Substitutions in a minibinder against a bacterial HNH nuclease domain-containing protein

The target was a bacterial HNH nuclease domain-containing protein, possibly just one domain of it: MGGRRRLDEEGLALLDGAVADAATVARRERKIVRVAGSECWWWTGAISGKGHGRFWFAPDRVIVAHRFGFAQVHGVEALAATEVLGHRCDNPLCQRVHPEHVVASTYVENRREWAVRRALTGSPLGDPRGARRRALELRNMAREDPQLVAADLRRLRRIFGEQLPLW

The starting minibinder was: YGFDDYDLGLKTEEDLEIAKRRMRERQREFVSEYGSQFNKYFDAGLSEYDRAFAADGPSPSSDSKEDRVNRIDERVDDFVEYVAEQR

Computed backbone of the complex, before any changes:
Amino acid sequence: MGGRRRLDEEGLALLDGAVADAATVARRERKIVRVAGSECWWWTGAISGKGHGRFWFAPDRVIVAHRFGFAQVHGVEALAATEVLGHRCDNPLCQRVHPEHVVASTYVENRREWAVRRALTGSPLGDPRGARRRALELRNMAREDPQLVAADLRRLRRIFGEQLPLW
Amino acid sequence: YGFDDYDLGLKTEEDLEIAKRRMRERQREFVSEYGSQFNKYFDAGLSEYDRAFAADGPSPSSDSKEDRVNRIDERVDDFVEYVAEQR
Repeated sequence: MGGRRRLDEEGLALLDGAVADAATVARRERKIVRVAGSECWWWTGAISGKGHGRFWFAPDRVIVAHRFGFAQVHGVEALAATEVLGHRCDNPLCQRVHPEHVVASTYVENRREWAVRRALTGSPLGDPRGARRRALELRNMAREDPQLVAADLRRLRRIFGEQLPLW
Repeated sequence: YGFDDYDLGLKTEEDLEIAKRRMRERQREFVSEYGSQFNKYFDAGLSEYDRAFAADGPSPSSDSKEDRVNRIDERVDDFVEYVAEQR
């Protein structure tokens, strides 16, 4: 339960300015890489214990990185109206705002979708490392060399088969 | 999964104190090289750690202390990168 904190009016105004600021946008974009064999946009910056990217956009303001991206694409008002952002790709590192990746959702819908996908045979949510631990390790590899991530994804596909996406 | 706009992930009072100590260490290094005008950024960042922890409080974590400290160091690195872009 939790300590979910939403930006206050000042924070939303700062975010509105930040997503329009070319230097801030470029700084965030430098933390995103593409990986061969993946349609995700992989975060290489700081992460939470849950595997989501974290991004400082003001002296006393940090945001979940993909929420910054959503505000950039759809505006701060749309972000403020959104109950939750879901990752349909099951990759908490993904920054791609897209119907198959980062989407606006509700808690009920997001939890239902997670439960269905977790039950699928070969699901990355069933990885013995856990989705968050796997995300951390892949983020570390992407930071060092995206080709290492691509190789690991090919290895995992051989282990779990190609019937389900591995990210 | 669909989480708050700012969640620093500090799970214990020890995590908070480690985070603040790391931040102060980096502050001293940065200010020594680039000037005391940057103290305002580090003071704000330290204040954010206090505020976020006061709002969330301690919470259970399955992560090892080593993993939590590594993430603290990463967050401090990210903050210093942010400050460096304000030069």

Every structure and binding outcome here was predicted by computer, and none was measured.

1. The first candidate was E48H+E85Y. Binder E48 lay against target W56 and D60, while binder E85 formed salt bridges with target R27 and R30. The pair was computed to be strongly unfavorable. The binder could no longer be placed reliably. Taking an acid away from two arginines was a plausible cause, though either substitution could have been responsible.

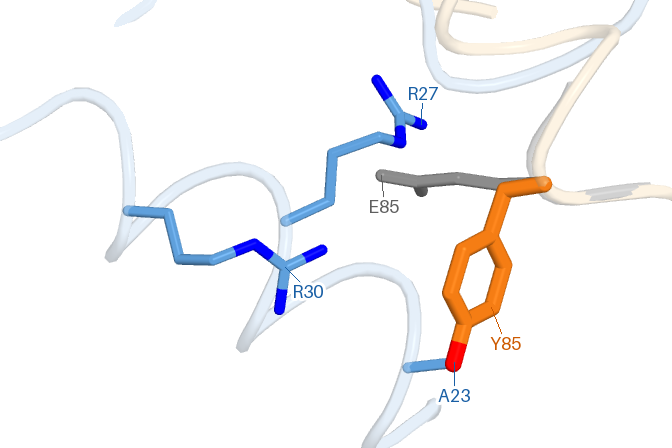
E85Y, with the old side chain in gray, the new one in orange, and target A23, R27 and R30 in blue. Here and below, any dashes link polar atoms that lie close in one sampled model; a bond that most other predictions lack is treated as absent in the text.

2. Next came D4S+E74L. In the binder's opening loop, D4 only grazed target R5, V64 and R67; on its third helix, E74 touched target A46 and paired with R139. A large predicted loss followed. No dependable pose emerged, so the contacts could not explain the result.

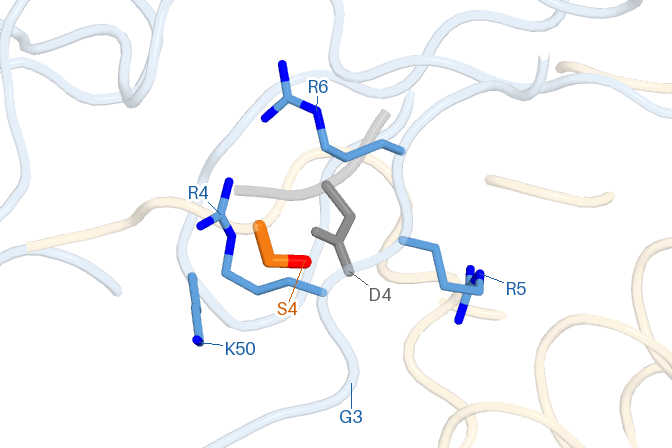
D4S beside target R4, R5, R6 and K50.

3. D4Q+D5M changed neighboring loop aspartates, both lightly engaged, with binder D5 just brushing target V64. This was computed to be much less favorable than the start. The binding mode became uncertain. Since the old contacts were so light, the acids may have mattered through longer-range attraction to the target's arginines.

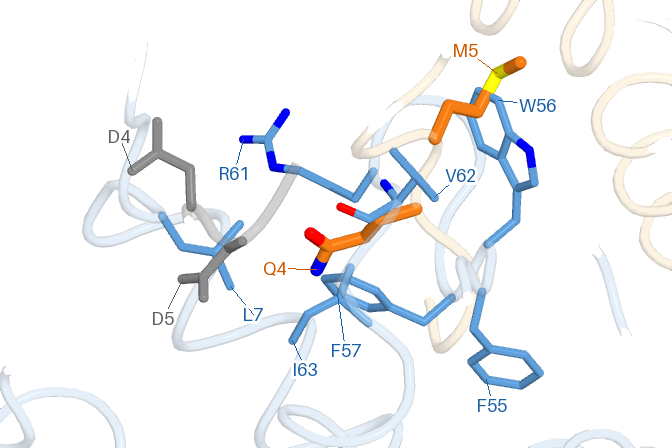
D4Q+D5M near target L7, W56, R61 and V62.

4. D4N+A55L put an amide at binder position 4 and enlarged A55, a second-helix residue with no consistent target contact. The prediction was essentially unchanged, and the start remained the running best. Both new side chains leaned on target R5, while binder R71 left target S48 and G49. The contacts gained may have offset those lost.

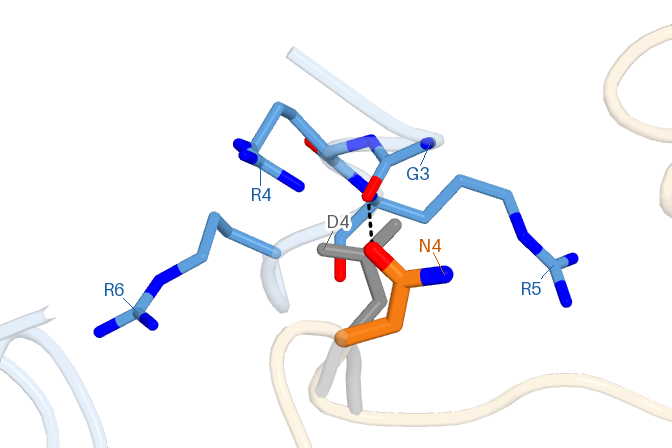
D4N alongside target G3, R4, R5 and R6.

5. E74A+E81D shortened two third-helix glutamates, which had formed salt bridges with target R139 and K31, respectively. The predicted loss was large. No trustworthy complex was available to inspect. Alanine may have left too little side chain against target A46, or aspartate may have fallen short of the lysine despite keeping its charge.

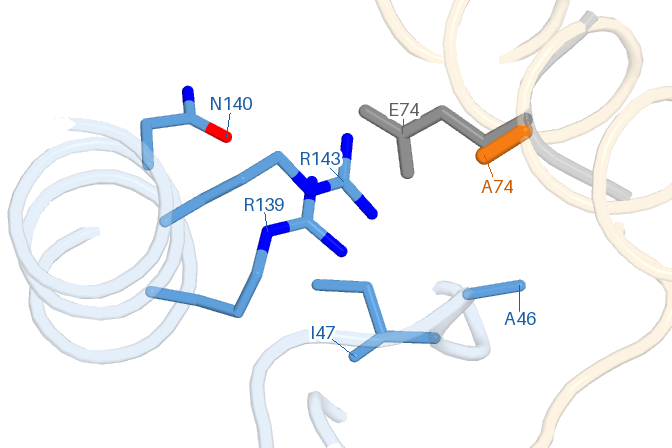
E74A with target A46, I47, R139 and R143.

6. D4Q+E74M again replaced the binder aspartate that skimmed target R5 and the glutamate that met target A46 and R139. The candidate was computed to be unfavorable. Its placement was unreliable, leaving the reason open, and the start was retained.

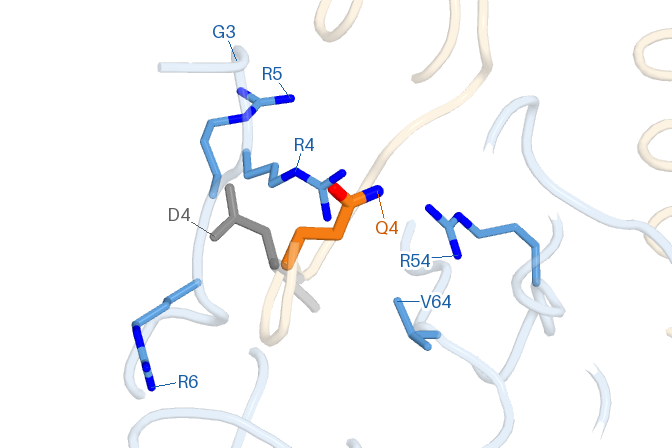
D4Q near target R4, R5, R54 and V64.

7. In D67G+Y82Q, binder D67 had paired with target R133, and binder Y82 had spread across target R27, W56, A58 and P59. The result was a large predicted loss, with no settled pose. Glycine removed a charge and tends to loosen helices, while glutamine lacked the broad aromatic face; either might have been costly.

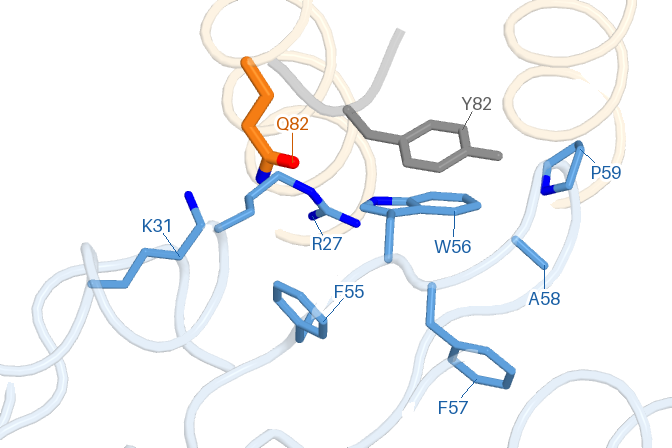
Y82Q among target R27, W56, A58 and P59.

8. D56I+R75L replaced two charged binder residues. D56 had formed a salt bridge with target R5, while R75 had hydrogen-bonded to the backbone of target I47 and sat against the similarly charged R54. This brought a predicted gain and became the running best. Binder I56 rested against target R5, but binder L75 found no lasting partner, and R71 and D78 shed some packing. Relief of the repulsion between arginines was a likely reason, though it was not tested alone.

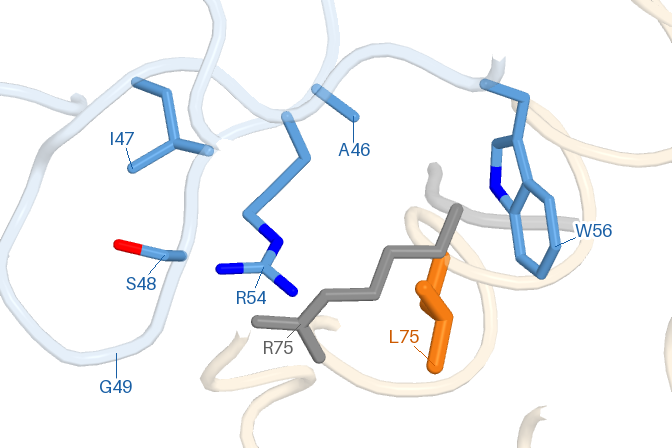
R75L with target A46, I47, R54 and W56.

9. On that background came R71N+L75F. Binder R71 now lay against target R132, and binder L75 had no regular contact. The pair was computed to be strongly favorable and was carried forward. In a shifted pose, binder N71 touched target A46 and hydrogen-bonded to R139 and the I47 backbone. Binder F75 settled among target A46, R54, W56 and V62, with a backbone hydrogen bond to W56, and binder D63 gained a salt bridge to target R132. The ring probably filled space that leucine could not, while the small amide suited a positively charged neighborhood, but their shares could not be separated.

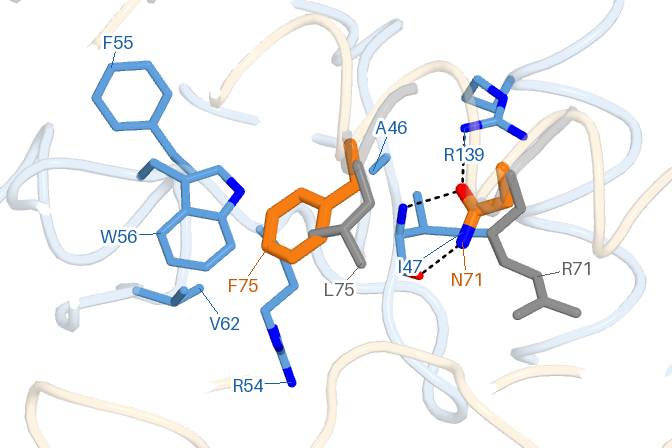
R71N+L75F amid target A46, I47, R54, W56, V62 and R139.

10. D5N+Y82M altered binder D5, in glancing contact with target V62 and V64, and binder Y82, which covered target F57, A58 and P59. Neither gain nor loss was predicted, so the running best stood. Binder N5 hydrogen-bonded to target R54, and binder M82 kept the tyrosine's partners while reaching target R27 and W56. A long, flexible nonpolar chain could apparently stand in for the ring, at least in this pairing.

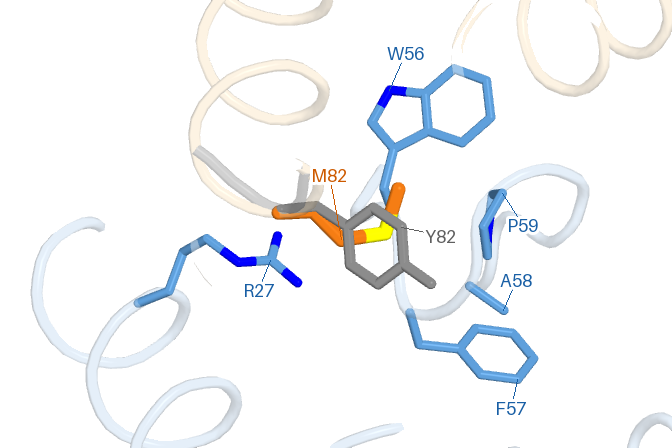
Y82M beside target R27, W56, F57, A58 and P59.

11. K11T+F79W followed. Binder K11 had scarcely reached target G49, whereas binder F79 sat against target W56 and P59. The calculation gave a large predicted loss. Binder T11 made no stable contact, and W79 added target A58 to the old partners, but target P59 lost its packing with binder Y41 and its backbone hydrogen bond with binder G45. The bulkier ring may have pried that target loop away from the second helix.

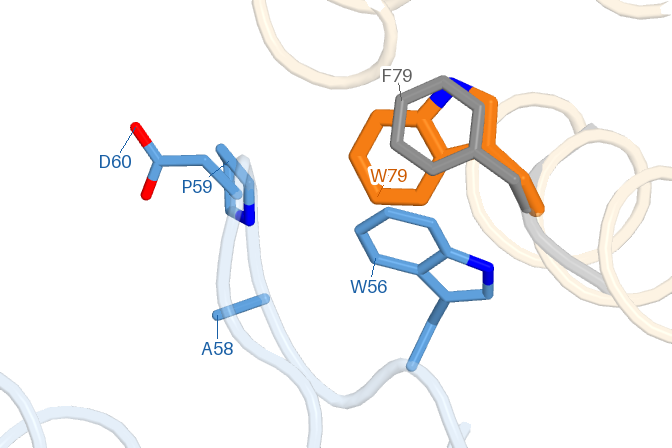
F79W with target W56, A58, P59 and D60.

12. F3L+R51Y changed binder F3, which had no persistent partner, and binder R51, which lay near the like charge of target R5. The candidate was computed to be about neutral and was not kept. Binder L3 stayed unengaged, while Y51 lay against target R4 and hydrogen-bonded to its backbone. Binder D5, Y6 and E48 picked up target R6, with Y6 leaving target R5. Contacts along the target's N-terminal stretch seemed to rearrange without net benefit.

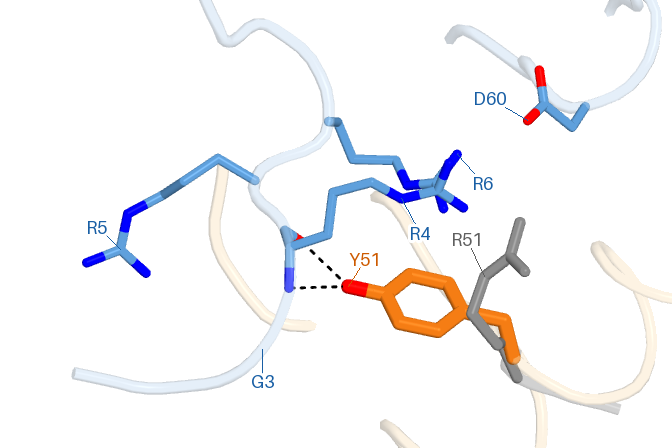
R51Y near target R4, R5, R6 and D60.

13. In G9Q+E81Y, binder G9 had lightly met target I47 and S48, and binder E81 had touched target R27 and paired with K31. This was computed to be highly unfavorable. Binder Q9 contacted target S48 and hydrogen-bonded to R132, but binder Y81 only grazed target R27. Losing the lysine salt bridge may have outweighed the new contacts, or the loop may have needed glycine's flexibility.

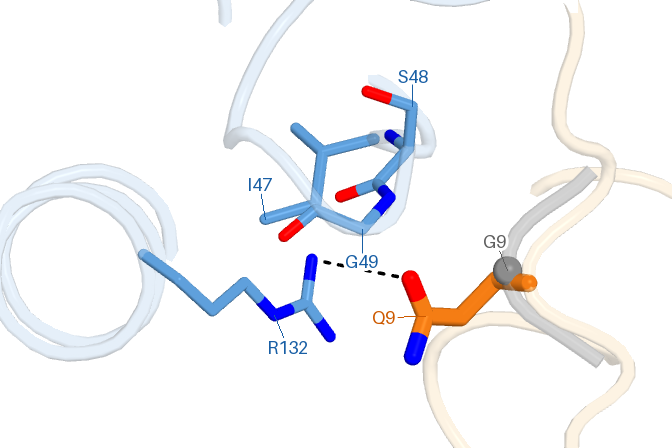
G9Q alongside target I47, S48, G49 and R132.

14. D4Q+D7W returned to the binder's loop. D4 made faint contact with target R4 and R5, while D7 touched target S48 and formed hydrogen bonds involving backbone atoms with G49 and R54. A predicted loss resulted. Binder Q4 reached target L7 and binder W7 lay on target G49, but the hydrogen bonds were gone. Added bulk was probably a poor exchange for those polar links and two negative charges.

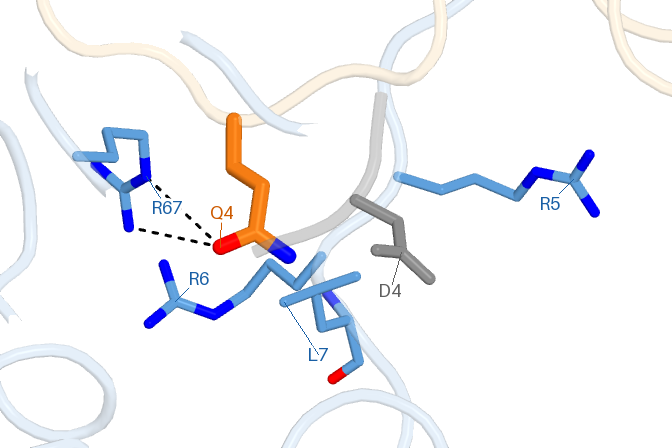
D4Q with target R5, R6, L7 and R67.

15. F3E+E74L replaced the unengaged binder F3 along with E74, which now lay against target G45 and A46 and paired with R143. The combination was computed to be favorable and became the running best. Binder E3 touched and hydrogen-bonded to target H52 and formed a salt bridge with R54. Binder L74 fitted against target G45, A46, R139 and R143. The new acid plausibly supplied an anchor while leucine preserved packing. E74L had also been part of the large loss in candidate 2, so either its partner substitution or the surrounding interface seemed to matter.

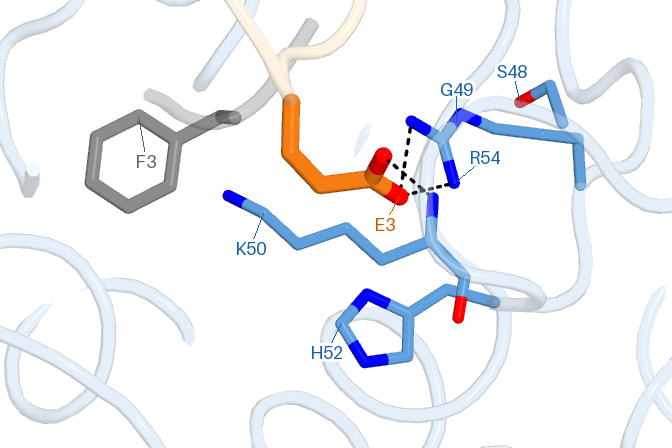
F3E beside target S48, K50, H52 and R54.

16. E48Y+E85I removed two binder acids. E48 had paired with target R6 and touched W56 and D60; E85 had touched target A23 and paired with R27, close to the acidic D21. The prediction hardly moved, and neither substitution was kept. Binder Y48 contacted target W56, D60 and V62, and binder I85 contacted target A23 and R27. Extra packing and less repulsion may have compensated for the missing salt bridges. The contrast with candidate 1 could have reflected different side chains or the changed pose.

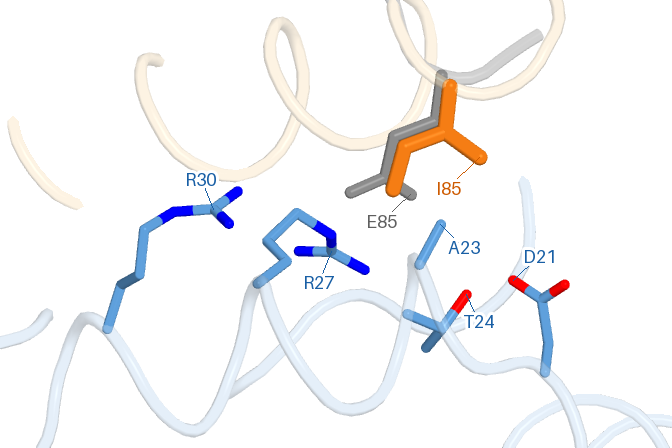
E85I among target D21, A23, T24 and R27.

17. D7H+A44E changed binder D7, hydrogen-bonded to target S48, G49 and R54, and binder A44, which touched target P59. The computed outcome was level with the running best, which stayed in place. Binder H7 still met target S48 and R54 but lost G49, and binder E44 kept target P59 while approaching the like charge of D60. Binder E3 also lost its links to target H52 and R54. The contacts did not explain why this cost so little.

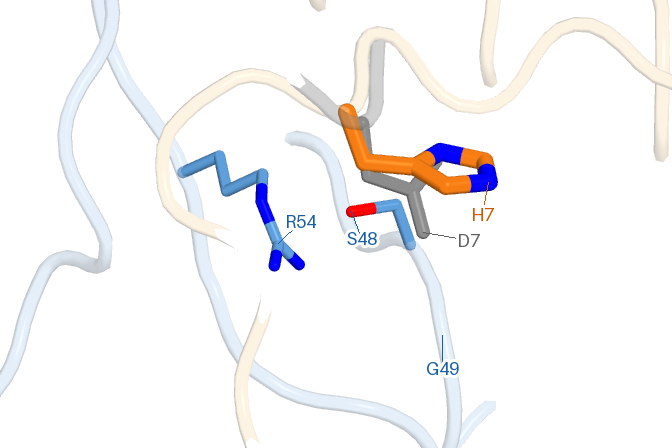
D7H with target S48, G49 and R54.

18. D78T+Y82L altered the binder's third helix. D78 had formed salt bridges with target R27 and K31, lain against F55 and W56, and hydrogen-bonded to the W56 backbone; binder Y82 had covered target F57, A58 and P59. There was a large predicted loss. The pose shifted, taking binder T78 to target I47 and S48, and binder L82 to target A46, R54, W56 and V62, where binder F75 had sat. The helix appeared to have slipped out of register without its anchors.

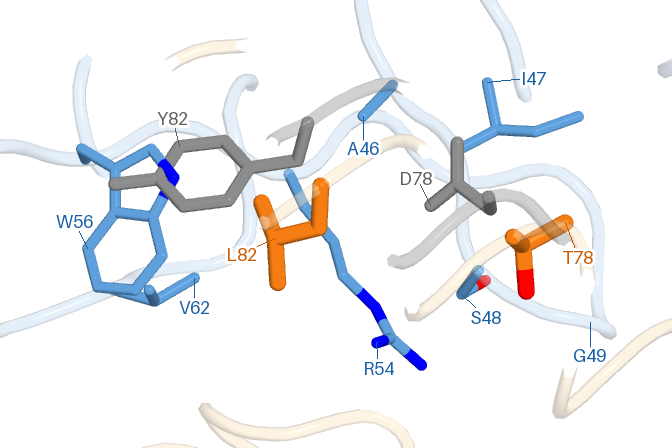
D78T+Y82L near target A46, I47, S48, R54, W56 and V62.

The best design overall was candidate 15, which carried F3E+D56I+R71N+E74L+R75F and showed a large predicted gain over the start, with a confidently modelled interface: YGEDDYDLGLKTEEDLEIAKRRMRERQREFVSEYGSQFNKYFDAGLSEYDRAFAAIGPSPSSDSKEDRVNNIDLFVDDFVEYVAEQR

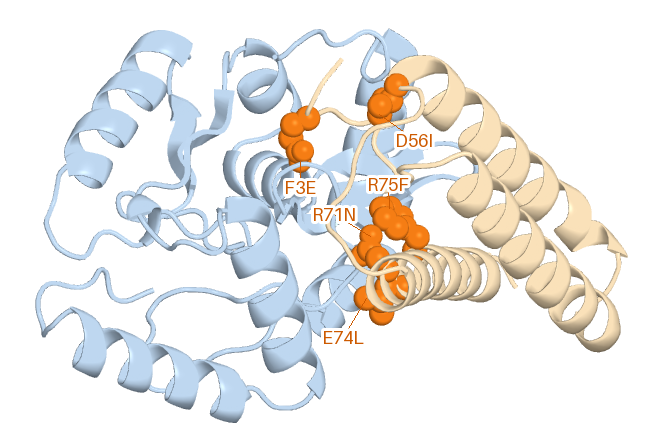
The whole final complex, with the target in pale blue, the binder in pale orange and side chains differing from the start as orange spheres.

Against this arginine-rich target, the predictions favored a nonpolar core ringed by acids. The binder's third helix carried much of the interface, with phenylalanine at 75 against target A46, I47 and R54, and a small, neutral hydrogen-bonding residue at 71 toward target I47 and R139. Binder F79 and Y82 covered the target's W56 to P59 segment, supported by the second helix. Methionine was tolerated at 82 and leucine at 74, each in a particular pairing.

Around that core, the favored design placed binder D78 and E81 at target K31, binder D63 and D67 at target R132 and R133, and an acidic binder loop, including E3 and D7, near target R54. Binder positions 48 and 85 accepted tyrosine and isoleucine together in the later pose, without predicted benefit.

The predictions argued against arginine at binder 71 and 75, tryptophan at 79, giving up glutamate at 81, shrinking 78 and 82 together, and removing two loop acids at once. Because every candidate changed two residues, each of these single-position preferences remained an inference.